The target is a PIN family toxin component of a toxin-antitoxin system from Bacteroidota.

Target sequence: MRRGRKRQHPQRVVVDVNILISFLIGKRLGGFLTLLREGEFLLLVSAPLLAEFVDVTARPKFRKHFPVAFAHQLAMTLTEAGELVDVEATSPKPLSRDPKDDYLLMMSKKGKAHVLVTGDSVLLDLERFGSTRIMTARSFTDEYLK

Starting minibinder sequence: NRREEILKRLVEILAKFFQAKNLEEIIRELKELLEETDDPSLRRKIRFGIAIVKSLQARRRRRRERRERRERREQ

Predicted complex (target, then binder):
């Protein structure tokens, strides 16, 4: 008996830090991690992304939602499950009006991302960067995380 | 075994990362671990850890520099 072929070309996805944190707070993390482990999409990660995640989740306001150790464990899980993209934190040339997030565009290009998921209006206004679609968390959830 | 020991040490160093006041010390520890490691896949993981810590250093430095520029203008 032959079952349907597993996905050979999963969507390659970049997710910004605030979206990852919202999954963590909003209890959608389990579903997200399950789809990642099952290969329903391929998460791209980079050193600037994980450094931002660590830096932001260290802020005191998040302690009522999760302990610091939980954020650390998630960062390690994403590193293991995702595909590493080697990019620098800054672009030598600005890619958007707000260059502090240009690394997301850089990793999308270098990692050949199909989708960049973000809540940043500056990035969303681009609608696309090369072949990468830029979409909200809602649009991503509706399309990929039912 | 040796591979498991190196992995445990990597995890221990990165766990200290979030509590460390001096990220340079964490980088030094990771570089020492890298020198002890021959397995290419483990070396890649250790290098990625170094890259994460260096990226956090740069983030904190840029935040300090922006704050200092704003304070100079307000004076």

All structures and effects described here are computed, with each design judged at its predicted binding interface, and none has been measured.

The first mutant, S55D, is predicted to weaken binding. In the starting design, S55 sits on the binder's third helix and just grazes target A47, P48 and A51. With aspartate there, the calculation finds no reliable bound arrangement. Those small nonpolar neighbors offer a carboxylate nothing in exchange for the water it would shed, which may explain the loss. The starting sequence remains the working design.

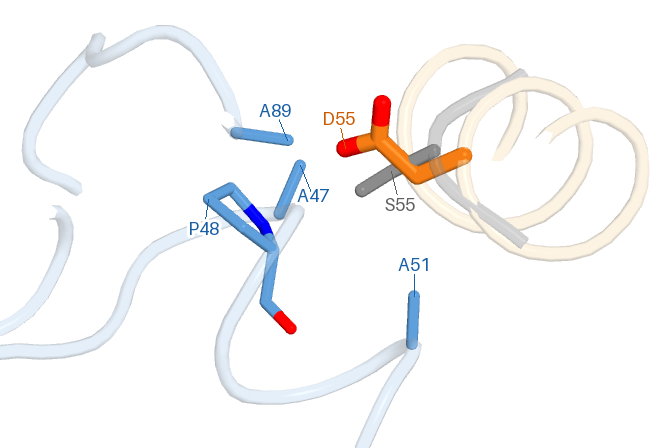
S55D beside target A47, P48 and A51, with the old side chain in gray, the new one in orange and target residues in blue. In every panel, a dashed line is a polar contact in that particular model; the text goes by what most predictions agree on, which may be fewer bonds.

F18L, on the first helix, is predicted to be tolerated, with no clear change. Binder F18 rests against target V54 and H72, whereas leucine reaches only H72. Elsewhere, binder R44 comes to lie against target L84, perhaps offsetting the lost contact. An aromatic ring seems dispensable here at this stage, but the swap brings no gain and is not kept.

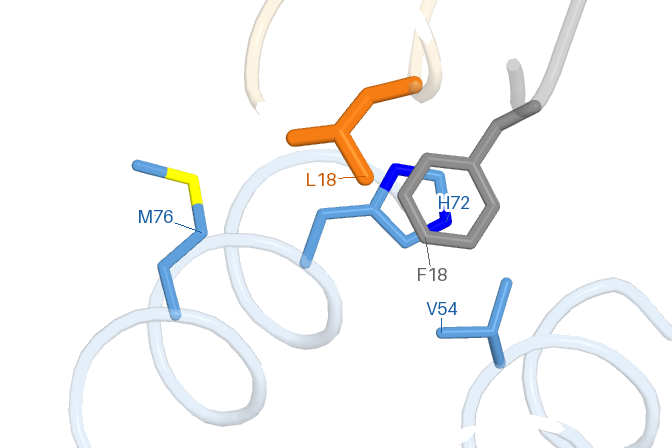
F18L with target V54, H72 and M76.

F48V is computed to be unfavorable. Binder F48 projects from the third helix into a largely nonpolar patch formed by target S46, A47, L50, T79 and L84. Valine is hydrophobic too, but much shorter, and the mutant has no dependable docked position. The ring's reach across the patch probably helps anchor the binder, and F48 stays.

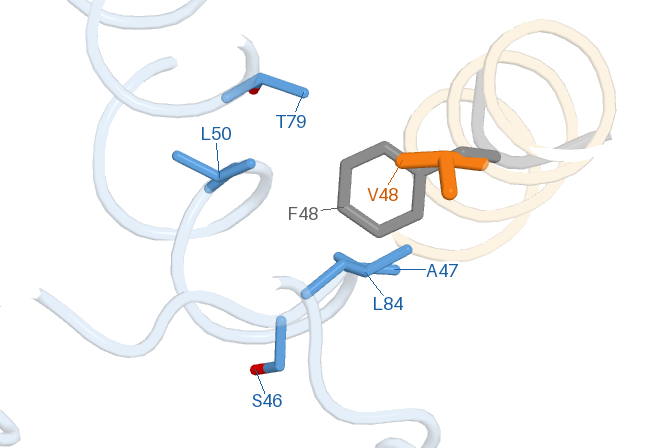
F48V with target S46, A47, L50, T79 and L84.

F48D is strongly disfavored by the calculation. Again the binder cannot be placed with confidence. Aspartate gives up the ring's broad surface and would also bring a negative charge up against target L50 and L84, a likely reason that it fares even worse than valine.

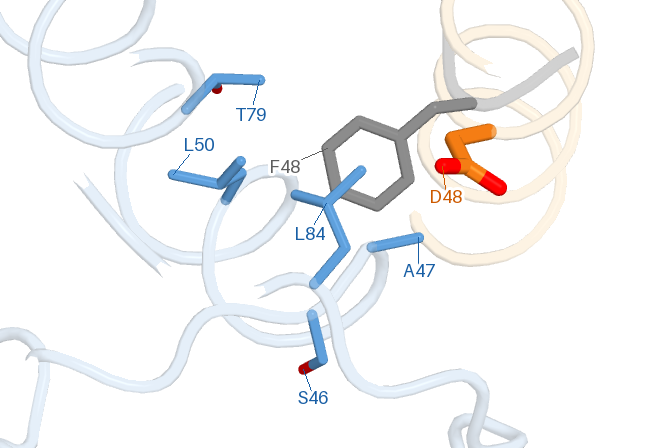
F48D laid onto the earlier design's pose, with target S46, A47, L50, T79 and L84.

R63K is expected to make little difference. Binder R63, farther along the third helix, forms a salt bridge with target D55, and lysine preserves it. The lysine also lies near the like charge of target R59, while binder R60 gains its own bridge to D55. Either positive side chain appears to serve, and the working design keeps arginine.

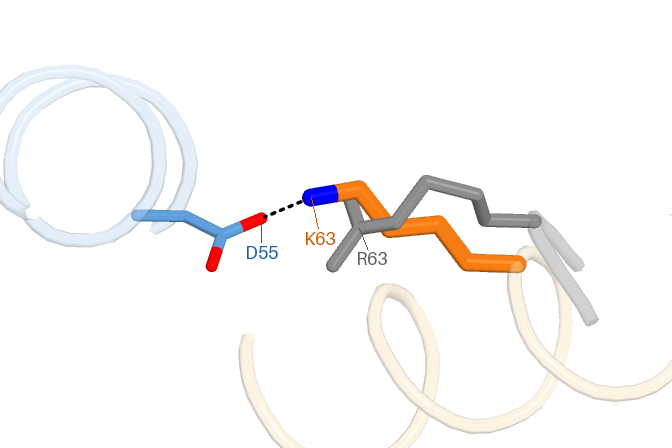
R63K with target D55.

The double mutant F48Y/R59Y is predicted to be severely damaging. Before the swaps, binder F48 covers the nonpolar patch, and binder R59 lies along target A51, E52 and D55, pairing with the charge of D55 despite the nearby target R59. Afterward, no trustworthy complex emerges. A hydroxyl added at the patch and a lost salt bridge could each be costly, and their shares cannot be separated. Neither swap is kept.

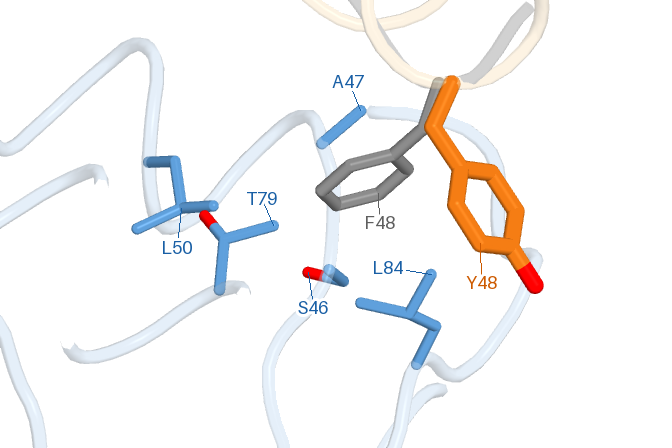
The F48Y swap laid onto the earlier design's pose, with target S46, A47, L50, T79 and L84.

L14M/A51N is computed to be favorable. On the first helix, binder L14 presses against target M76, while its replacement only brushes H72 and M76. On the third, binder A51 lightly touches target A47, and asparagine extends that light touch to D86. Such slight contacts do not explain the gain, and neither swap can be credited alone. Both enter the working design.

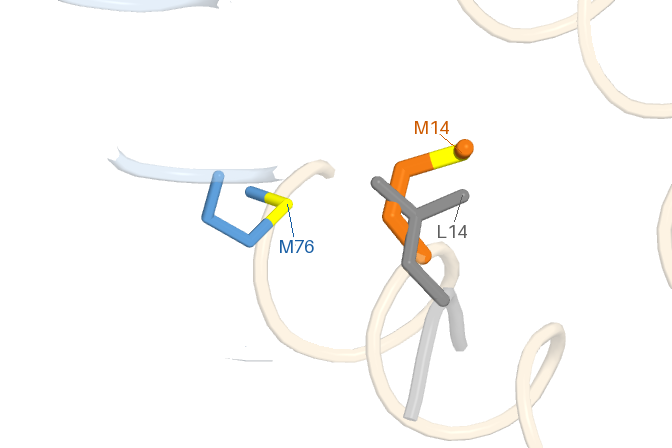
The L14M swap with target M76.

F48V/N51Y is expected to hurt badly. The binder gives up the ring that covers the patch around target L50 and L84, and a bulky tyrosine replaces the asparagine near target A47 and D86. No convincing binding geometry results. Valine at 48 was already unfavorable by itself, so the tyrosine evidently fails to rescue it, although its own effect is unknown. The pair is dropped.

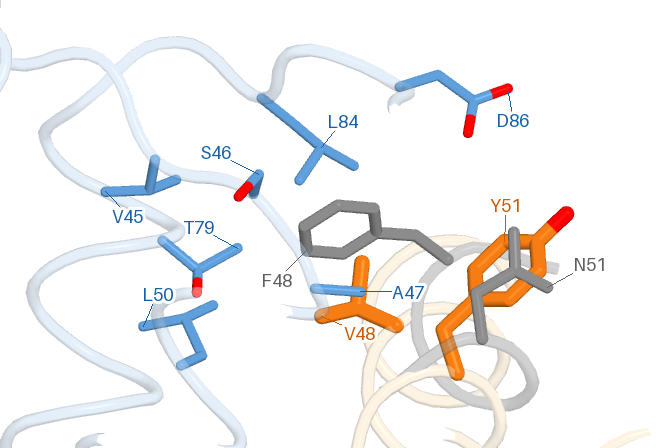
F48V/N51Y with target V45, S46, A47, L50, T79, L84 and D86.

I52A is predicted to strengthen binding greatly. Binder I52, a helical turn beyond F48, lies against target A47 and L50, and alanine retains only A47. Meanwhile the first helix gains contacts: binder F17 reaches target L50, and F18 makes a backbone hydrogen bond with target H72. The branched isoleucine may have been propping the surfaces apart, so that trimming it lets other residues settle. I52A joins the working design.

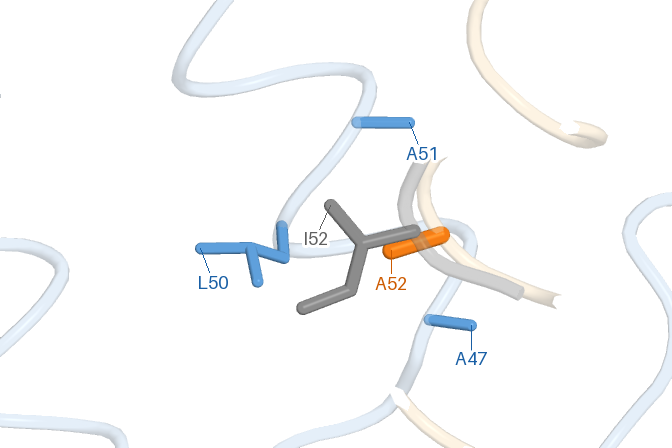
I52A with target A47, L50 and A51.

F17P is disfavored by the calculation. Binder F17 lies over target L50 and V54, whereas proline merely skims V68 and H72. The neighboring F18 loses its hydrogen bond to H72 and its contacts with target A75 and M76. Binder L10 and M14 now meet M76, and M14 takes over the backbone bond to H72, without making up the difference. Proline removes the ring and lacks the amide hydrogen a helix needs, so it plausibly disturbs both packing and backbone. F17 stays.

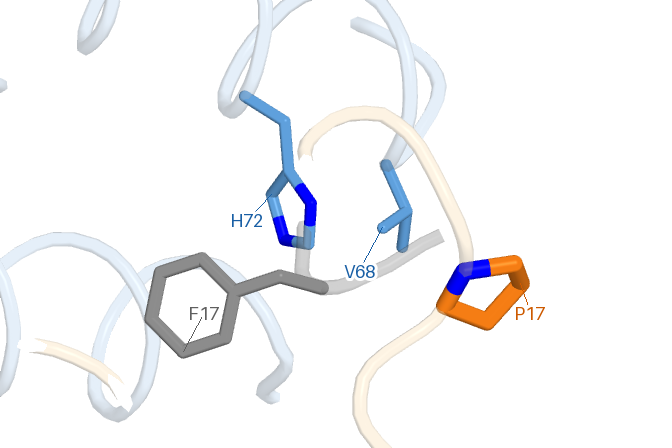
F17P with target V68 and H72, the old binder laid onto the new pose.

V11R is predicted to be advantageous. Binder V11, on the first helix, makes only glancing contact with target M76. Arginine lays its long side chain against that methionine and forms a salt bridge with target E80. A nonpolar stem ending in a positive charge seems well matched to a hydrophobic residue with an acid beside it. The working design takes up R11.

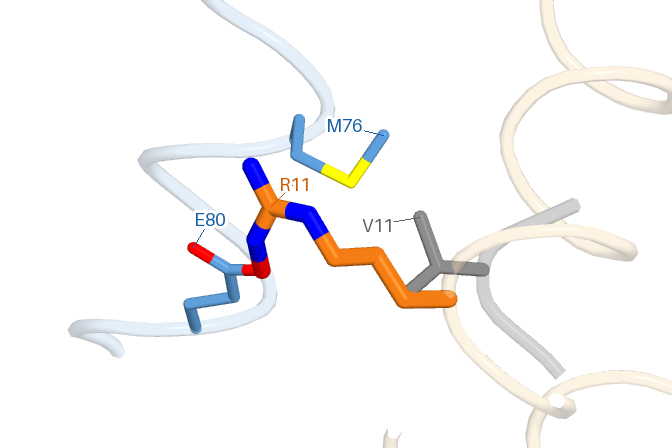
V11R with target M76 and E80.

R11Y is expected to hurt. Tyrosine still lies against target M76 and also touches E80, but it cannot form the salt bridge. Since the packing survives while the prediction worsens, charge pairing is probably an important part of what arginine contributes. R11 is retained.

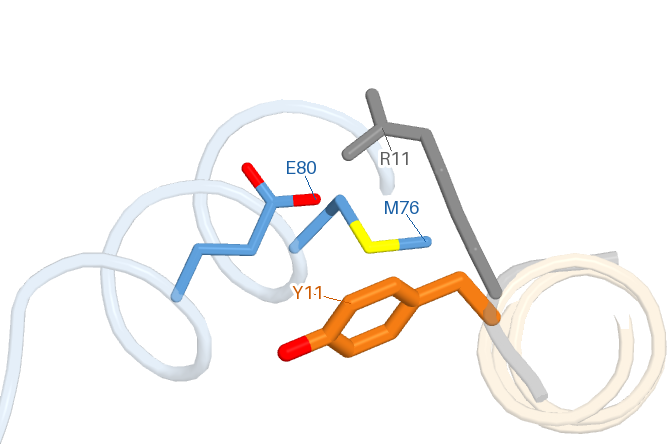
R11Y with target M76 and E80.

F48L is predicted to weaken binding. In the working design, binder F48 touches target V45, S46, A47, L50 and L84. Leucine holds on to S46, A47 and L84 but falls short of V45 and L50, and binder F17 loses L50 as well. Even a fairly large aliphatic side chain appears unable to cover this patch as the flat ring does, so the swap is set aside.

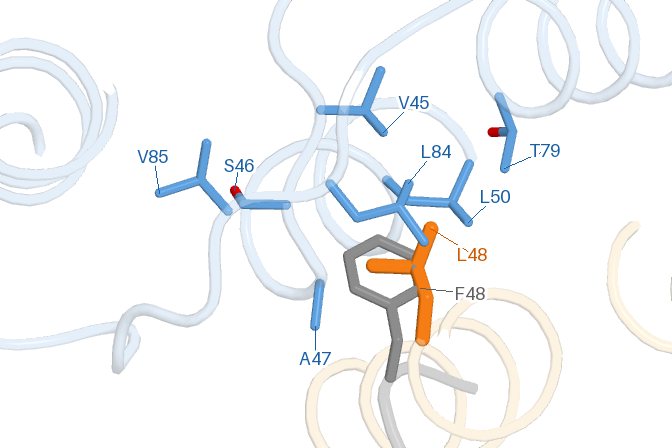
F48L with target V45, S46, A47, L50, T79 and L84.

L56W is computed to be highly unfavorable. Binder L56, on the third helix, rests against target D55, and tryptophan spreads over A51, V54 and D55. Binder F48 gains target T79 and binder A52 gains L50, while F17 loses L50. The added contacts do not account for so large a penalty. The broad double ring may fit awkwardly between the helices, and it is not adopted.

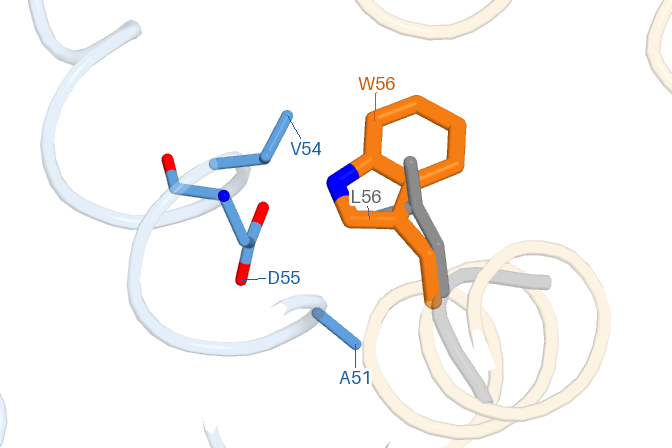
L56W with target A51, V54 and D55.

L56V is predicted to be damaging, though less so. Valine leaves target D55 and touches A51 instead. Binder A52 picks up target L50, but F17 comes away from both L50 and V54. A short, β-branched residue may lack the reach this site needs, and it is also a poorer helix former than leucine. The working design is unchanged.

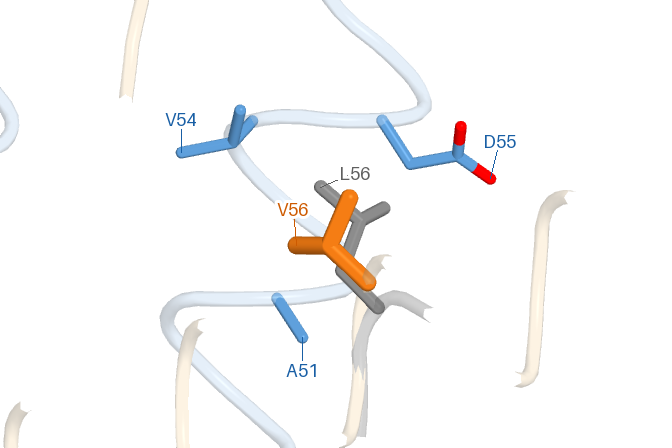
L56V with target A51, V54 and D55.

L56Y is favored by the calculation. Tyrosine keeps the contact with target D55 and adds V54, while binder F48 gains target T79. Binder F17 loses L50, as it does with tryptophan and valine, so that loss cannot be what separates the outcomes. Shape is a likelier reason: a single ring may span V54 and D55 without the width of tryptophan, which also meets A51. Y56 passes into the working design.

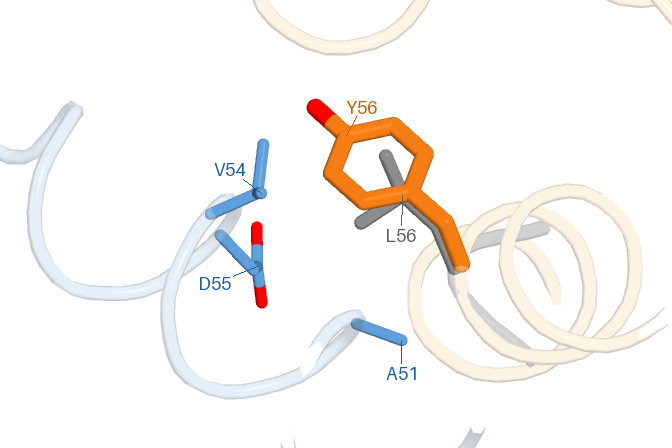
L56Y with target A51, V54 and D55.

K21V is computed to be about neutral. Binder position 21 lies in a loop after the first helix, and neither lysine nor valine makes lasting contact with the target. Binder F17 slips off target V54 with no evident cost. The near absence of an effect suits a position outside the interface, and lysine stays.

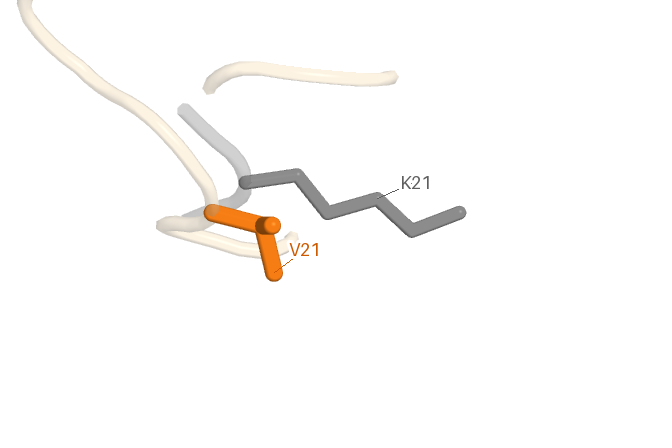
K21V, with no target residue close enough to be drawn.

F18Y/K21V is predicted to weaken binding. Binder F18 by now nestles among target L50, V54, H72, A75 and M76, with its backbone hydrogen bond to H72. Tyrosine keeps V54 and H72 but shifts toward T57, A58 and V68, hydrogen bonding to T57. Binder R11 and A15 gain contacts with H72, and A52 with L50, while V21 remains clear of the target. Because K21V alone changes little, tyrosine is the probable cause. Its hydroxyl may draw the ring out of a nonpolar seat for which the new bond is poor compensation. Both swaps are left behind.

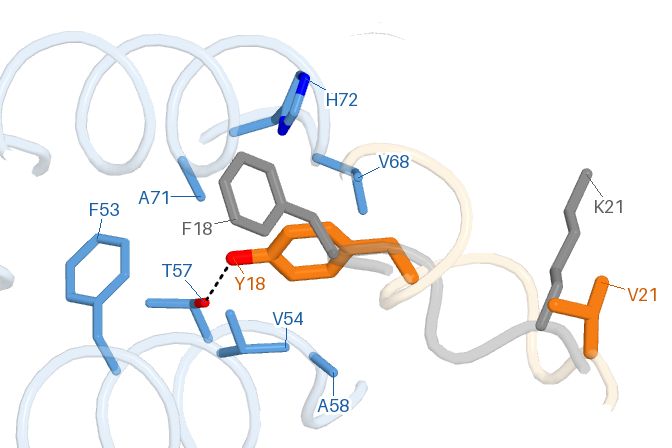
F18Y/K21V with the old binder laid onto the new pose, and target F53, V54, T57, A58, V68, A71 and H72.

F48H is expected to hurt considerably. Of the patch that binder F48 covers, histidine keeps only target S46 and L84, losing V45, A47, L50 and T79. Binder F18 also moves, gaining target F53 and A71 but giving up M76 and its hydrogen bond to H72, and binder A52 meets L50. A smaller, polar ring apparently cannot stand in for phenylalanine, which suggests that size and hydrophobicity both matter here. F48 is kept.

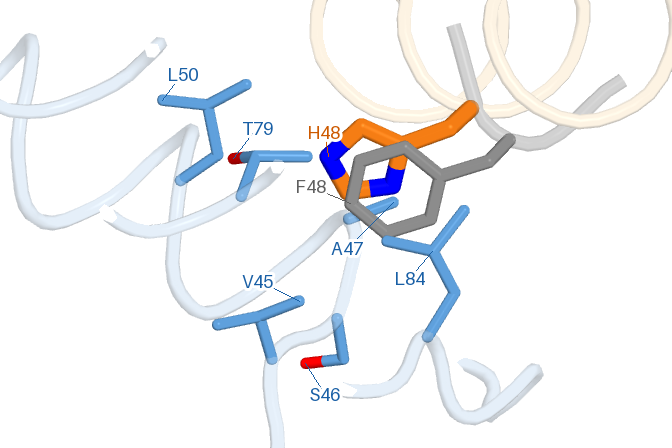
F48H with target V45, S46, A47, L50, T79 and L84.

The best design overall is therefore V11R/L14M/A51N/I52A/Y56 in place of L56, written in full as V11R/L14M/A51N/I52A/L56Y. It is predicted to bind far better than the starting design, and its interface is modelled with confidence.

Final sequence: NRREEILKRLREIMAKFFQAKNLEEIIRELKELLEETDDPSLRRKIRFGINAVKSYQARRRRRRERRERRERREQ

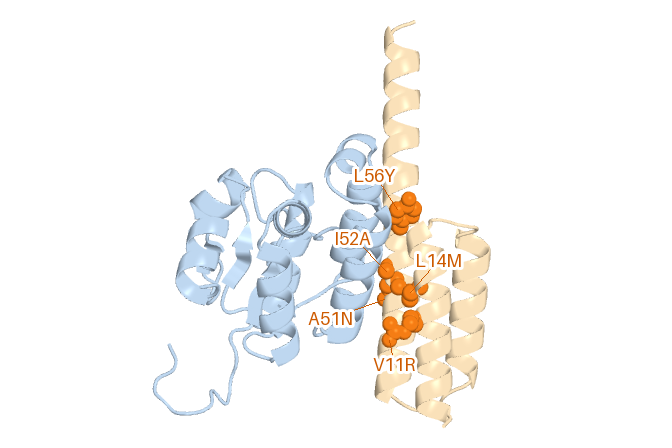
The final complex, with the target in pale blue, the binder in pale orange and the side chains that differ from the start as orange spheres.

For this target, the predictions favor nonpolar packing from the binder's first and third helices, flanked by positive charges. Binder position 48 calls for phenylalanine, covering target V45, S46, A47, L50, T79 and L84, and every replacement tried alone fares worse. Phenylalanine at 18 sits among target L50, V54, H72, A75 and M76, with F17 beside it on V54. Leucine is tolerated at 18 in the starting design, whereas tyrosine appears less suitable in the later one. Position 52 does much better with a small alanine against target A47 than with isoleucine, and position 56 does best with tyrosine across target V54 and D55.

Around this core, the calculations favor arginine at binder position 11, lying on target M76 and pairing with E80. Binder R59 and R63 pair with target D55, and lysine serves about as well at 63. M14 and N51 are favored as a pair, for reasons the contacts leave unclear. The predictions argue against a smaller or more polar residue at 48, aspartate at 55, proline at 17, trading the charge at 11 for tyrosine, and either valine or tryptophan at 56. Throughout, they reward side chains that fit their site more consistently than side chains that simply touch more of the target.